Substitutions in a nanobody designed against a YicC-like N-terminal domain-containing protein

The target is a YicC-like N-terminal domain-containing protein, possibly a single domain of it.

Target sequence: MAQSTRDQSGTLEVEGETYVWELRRQPRPVAGGGWEGVAVSLRHQDFKREAIVQFPPPLRPNGRPDVEKQKVDLDAVRNAVTAAIEAGWDPASRGKAVVFDVDAEGR

Starting nanobody, numbered sequentially along the chain: QVQLVESGGGLVQAGGSLRLSCAASGIDDPIDVMAWYRQDPGKQRALVARIGYFGSTYYDDSVKGRFTISRDNAKNTVHLQMNSLKPEDTAVYYCNAELWDGETQYWGQGTQVTVSS

A model of the two together, with the target as the first chain:
Amino acid sequence: MAQSTRDQSGTLEVEGETYVWELRRQPRPVAGGGWEGVAVSLRHQDFKREAIVQFPPPLRPNGRPDVEKQKVDLDAVRNAVTAAIEAGWDPASRGKAVVFDVDAEGR
Amino acid sequence: QVQLVESGGGLVQAGGSLRLSCAASGIDDPIDVMAWYRQDPGKQRALVARIGYFGSTYYDDSVKGRFTISRDNAKNTVHLQMNSLKPEDTAVYYCNAELWDGETQYWGQGTQVTVSS
């Protein structure tokens, strides 16, 4: 069961901390073939350093990308916060955004 | 101000090698895709090679096995190692950077590659 939304941004709570998410990129075709999925930026509400998380493209039952659905899976975004921190994103640090690749569930 | 600066072009004999480099500055975010395009007189720019942030690559069929694209994410640089060059590789080569918003692209000024027979 997915917690999906058409919103372009919002907040999430993960282990008592509040994070802001923003949609950066819709699923799209890429040059040379294939597809890329949603990209979302994350930050802790009190800090500015972002993590950018790339999800795989959404698939239809036949295995082709479902380009007509541009919804954000909020459960996967919550998982992505934890995954980014475990991979070395420090929300309170300074610096350029850090980029992570996750699976469809945000892990 | 965003600036992409290519280098490494020039004149080379067929069978030779060149290494193109491109440095992006003025971009605060990590760059999603970096790529090399070429332009022949009277034609639109054509993709030669691209590389994603995590190292996935694409090459045009005409350059597979001869060209290698690479990038350094910390420096926002992309390189194109061009081996076994042929006269038909002669073109202006352009560096391209695409941001994570899926809309914003930047282009360099181009560098001439000329391969003599």

All structures and binding changes described here are computed, and none is measured.

The first design carries R50V in CDR2. With this substitution, the binder is predicted to fall far below its parent, the starting nanobody. Binder Arg50 rests against target Val30 and forms a salt bridge with target Glu36, whereas the variant has no reliably modelled binding mode. Valine is short and uncharged, so it probably cannot span the distance to these partners.

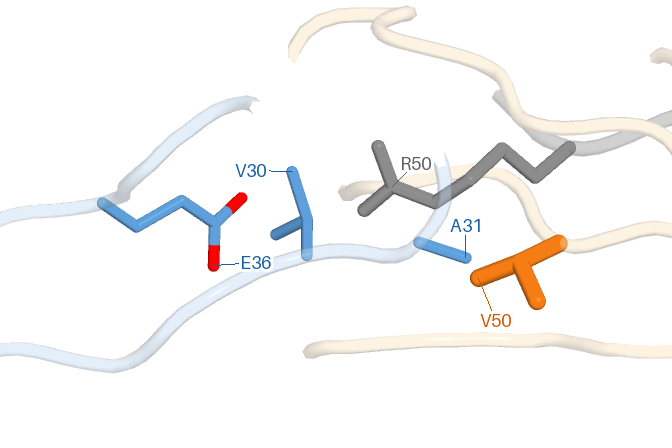
R50V with target Val30, Ala31 and Glu36, showing the old side chain in gray, the new one in orange and target residues in blue. Only one of the repeated predictions is pictured each time, with dashes for its possible hydrogen bonds; some don't hold up in repeat predictions, and the text doesn't count them.

Against the same parent, the F54Y variant loses heavily on predicted affinity. Binder Phe54, in CDR2, lies across target strand residues Val99, Phe100 and Asp101, and with tyrosine no dependable complex emerges. The only addition is a hydroxyl, which may lack room or a hydrogen-bonding partner here.

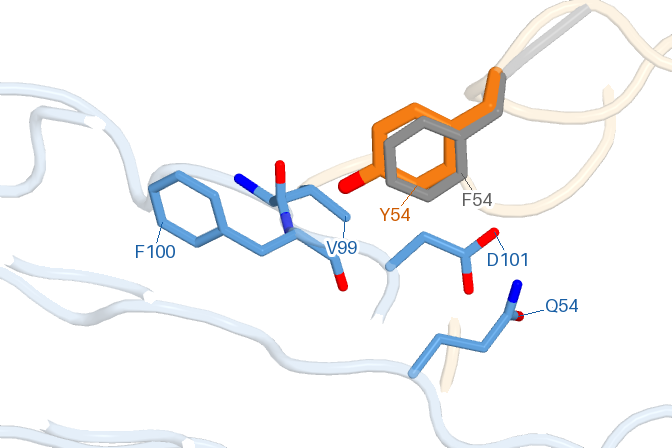
F54Y laid onto the parent's pose, with target Gln54, Val99, Phe100 and Asp101.

The computed affinity conferred by P30Y trails that of the parent by a wide margin. Binder Pro30, in CDR1, fits against the small nonpolar side chains of target Ala97 and Val99. The variant cannot be placed with confidence, perhaps because tyrosine is too bulky and removes the backbone restraint that proline provides.

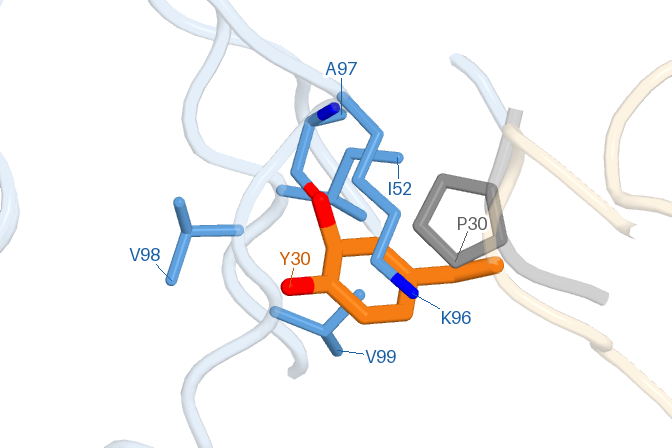
P30Y with target Ile52, Lys96, Ala97, Val98 and Val99.

When Y58H and D101Y are included together, the binder is expected to underperform the parent severely. Binder Tyr58, in CDR2, covers target loop residue Gly32, while binder Asp101, in CDR3, only grazes target Arg24. The variant's placement is uncertain. A smaller, more polar ring at 58 or the loss of an acid near the target's arginine could be responsible, and this design cannot separate them.

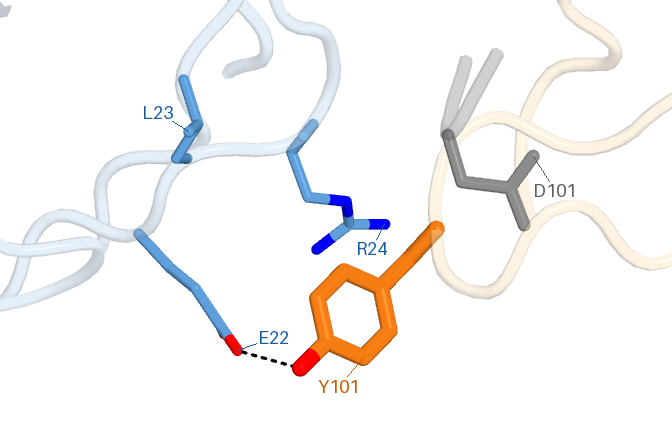
D101Y with target Glu22, Leu23 and Arg24.

The variant combining P30I and D32Y in CDR1 loses to the parent by a large margin in predicted affinity. In the parent, binder Pro30 contacts target Ala97 and Val99, and binder Asp32 forms salt bridges with target Arg25 and Arg28 while lying close to the like-charged Glu36. No trustworthy arrangement is found for the variant. Losing proline and crowding a polar site with a large ring are both plausible causes.

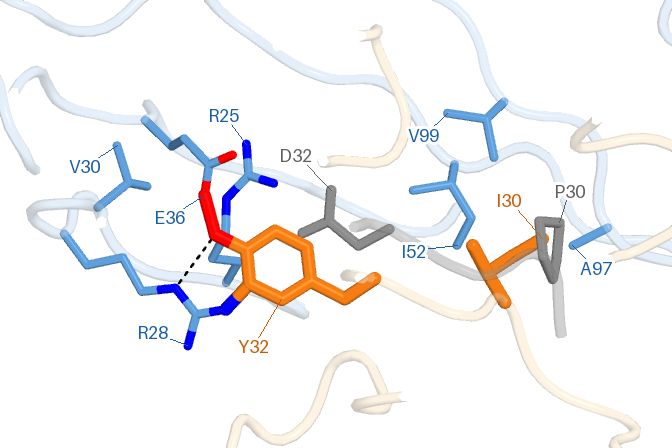
D32Y and P30I with target Arg25, Arg28, Glu36, Ala97 and Val99.

With R50I and W100D, modelled affinity falls far short of the parent's. Binder Trp100, in CDR3, covers a largely nonpolar patch formed by target Ala39, Ile52, Gln54 and Val99, where a small charged aspartate is a poor chemical match. Isoleucine at 50 also cannot reproduce the salt bridge to target Glu36. The variant has no well-defined docked position, and either substitution might suffice to explain that.

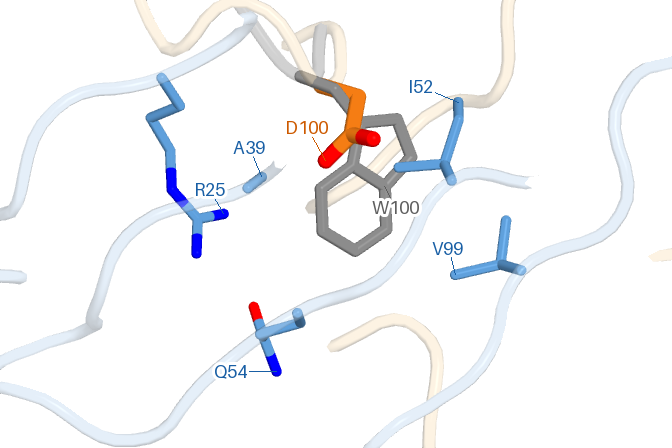
W100D laid onto the parent's pose, with target Arg25, Ala39, Ile52, Gln54 and Val99.

Carrying R50M, the binder is predicted to perform far worse than the parent. Methionine retains much of arginine's length and could in principle still touch target Val30, yet no credible complex results. Together with the valine and isoleucine variants, this suggests that binder position 50 needs arginine's charged, hydrogen-bonding tip as well as its reach.

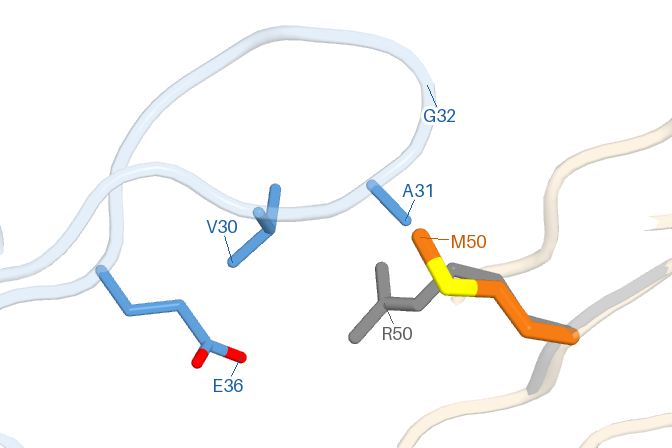
R50M laid onto the parent's pose, with target Val30, Ala31, Gly32 and Glu36.

Against the parent, the D101F variant loses substantially on computed affinity. Its binding mode is unresolved, a result that the marginal contact between binder Asp101 and target Arg24 does little to explain. Both aromatic replacements tried here occur in much weaker designs, so the aspartate may help shape CDR3 or complement the target's nearby positive charge.

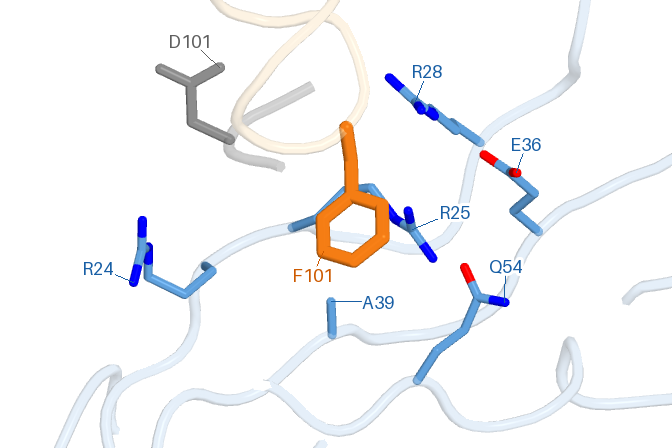
D101F laid onto the parent's pose, with target Arg24, Arg25, Arg28 and Glu36.

The predicted affinity conferred by D32N greatly exceeds that of the parent. Binder Asp32 pairs with target Arg25 and Arg28 but sits beside the acidic Glu36; Asn32 gives up both salt bridges and hydrogen-bonds to Glu36 instead. Turning a repulsion into a hydrogen bond, with almost no change in size, probably accounts for the gain. It comes even though binder Arg50 loses its salt bridge to target Glu36, binder Trp100 leaves target Ala39, and binder Glu98 now lies near the like charge of Glu36. This design becomes the parent.

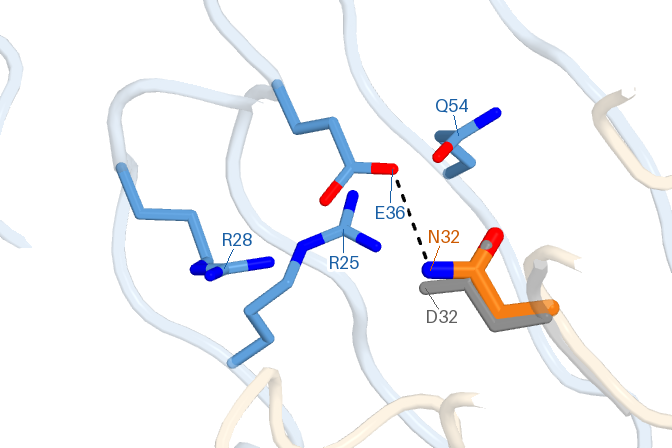
D32N with target Arg25, Arg28, Glu36 and Gln54.

With D29E and W100F added, the binder is expected to outbind the new parent. In that parent, binder Asp29 in CDR1 forms a salt bridge with target Arg24 but lies near target Glu50. The longer Glu29 keeps the bridge and avoids the like charge. Binder Phe100 retains tryptophan's contacts with target Ile52, Gln54 and Val99, and binder Pro30 gains a contact with Ile52. Either substitution could contribute, and both are carried forward.

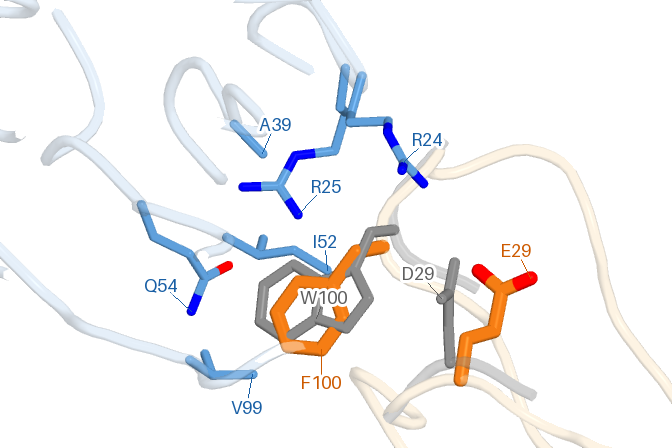
W100F and D29E with target Arg24, Arg25, Ala39, Ile52, Gln54 and Val99.

Compared with this updated parent, the Y53K variant loses by far on modelled affinity. Binder Tyr53, in CDR2, rests on target Val99, and the lysine variant finds no convincing position on the target. A flexible, charged side chain is probably a poor replacement for a flat ring over this nonpolar residue.

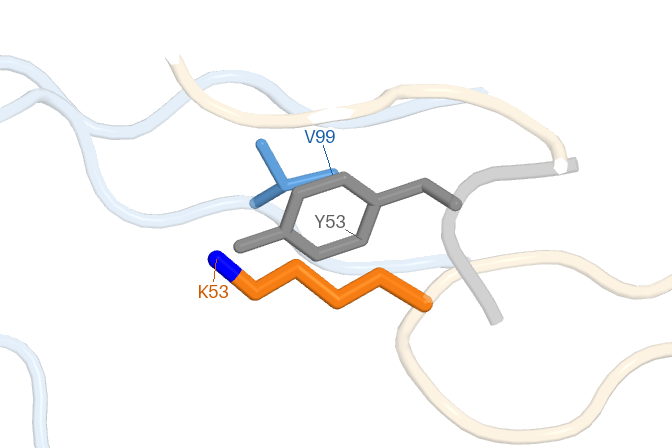
Y53K with target Val99.

The computed affinity conferred by the reversion F100W roughly equals that of the parent. Both rings at binder position 100 contact target Ile52, Gln54 and Val99, although binder Pro30 loses its contact with Ile52 when tryptophan returns. The patch appears to accept either aromatic residue, which points to D29E as the likelier source of the earlier paired gain. The parent keeps Phe100.

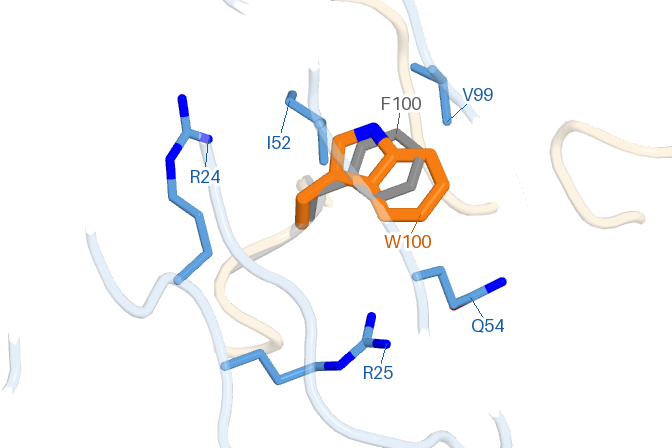
F100W with target Arg24, Arg25, Ile52, Gln54 and Val99.

When Y58Q and G102E are both present, the binder is predicted to underperform the parent markedly. Binder Tyr58 lies on target Gly32, and the backbone of binder Gly102, in CDR3, hydrogen-bonds to target Arg28. The variant yields no reliable complex. Glutamate might seem suited to a nearby arginine, but adding a side chain could crowd the site or distort the loop. Its effect cannot be separated from that of glutamine at 58.

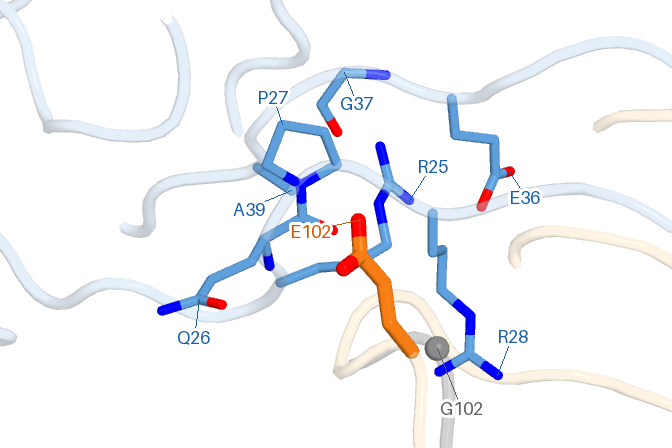
G102E laid onto the parent's pose, with target Arg25, Gln26, Pro27, Arg28 and Glu36.

Against the parent, the G52M variant wins on predicted affinity. Binder Gly52, in CDR2, makes no persistent contact with the target, whereas Met52 reaches target Val30. The flexible nonpolar side chain probably fills unused space and buries more of the valine without displacing other contacts. This design becomes the parent.

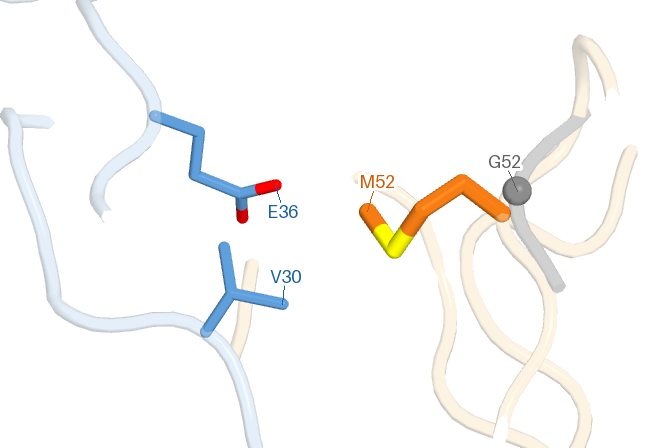
G52M with target Val30 and Glu36.

The modelled affinity conferred by Y58G is about level with that of the parent. Without its ring, binder position 58 only brushes target Gly32, but binder Arg50 now lies against that residue. Binder Glu98 also gains a salt bridge with target Arg28, while binder Gly102 loses its backbone hydrogen bond to it. These exchanges may offset one another. Since the ring is dispensable here, suspicion in the earlier Y58H and Y58Q designs shifts toward D101Y and G102E, although histidine and glutamine remain untested alone. The parent keeps Tyr58.

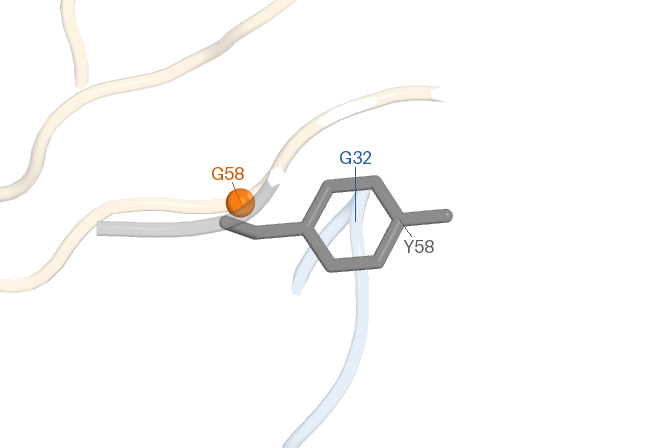
Y58G with target Gly32.

With D28G and E29I in CDR1, the binder is expected to underperform the parent. Binder position 28 makes only glancing contact with target Lys96, as either aspartate or glycine. Binder Glu29 in this parent lightly touches target Arg24 and Lys96, whereas Ile29 has no lasting contact. Binder Pro30 also loses target Ile52, and binder Arg50 loses a hydrogen bond to the backbone of target Gly33. Removing two acids near basic residues may weaken attraction and shift the loop, but neither substitution can be blamed individually, and neither is kept.

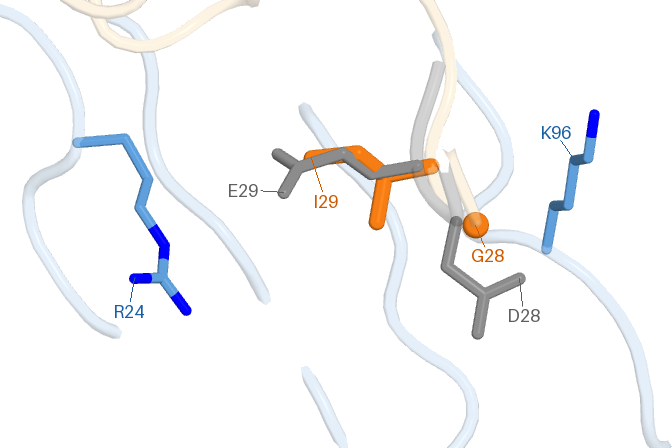
E29I and D28G with target Arg24 and Lys96.

The best design overall carries D29E, D32N, G52M and W100F. Its interface is modelled with confidence, and it is predicted to bind far better than the starting nanobody.

Final sequence: QVQLVESGGGLVQAGGSLRLSCAASGIDEPINVMAWYRQDPGKQRALVARIMYFGSTYYDDSVKGRFTISRDNAKNTVHLQMNSLKPEDTAVYYCNAELFDGETQYWGQGTQVTVSS

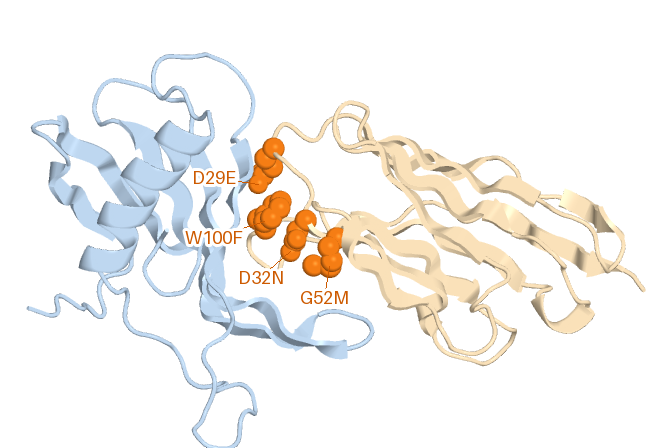
The final complex, with the target in pale blue, the binder in pale orange and side chains that differ from the start as orange spheres.

The predictions favor a binder that covers the nonpolar strand surface around target Ile52 and Val99 with closely fitting rings. On the binder, these are Pro30, Tyr53, Phe54 and either phenylalanine or tryptophan at 100. Along target residues Val30 to Gly33, they favor methionine at binder position 52 and arginine at 50, which in the final model hydrogen-bonds to the backbone of target Ala31 and Gly33. Binder framework residue Leu47 also contacts target Ala31, while the ring of binder Tyr58 appears optional.

Beside target Glu36, the predictions prefer a small neutral hydrogen-bond donor, asparagine, at binder position 32, even at the cost of salt bridges. They also favor glutamate at binder position 29, near target Arg24 and Lys96, and support retaining binder Asp101 and, less certainly, Asp28 and Gly102. The changes to avoid on the binder are a nonpolar residue at 50, replacement of Pro30 with a larger residue, an added hydroxyl at 54, an aromatic ring at 101, and charge against the nonpolar surface at 53 or, on weaker evidence, at 100.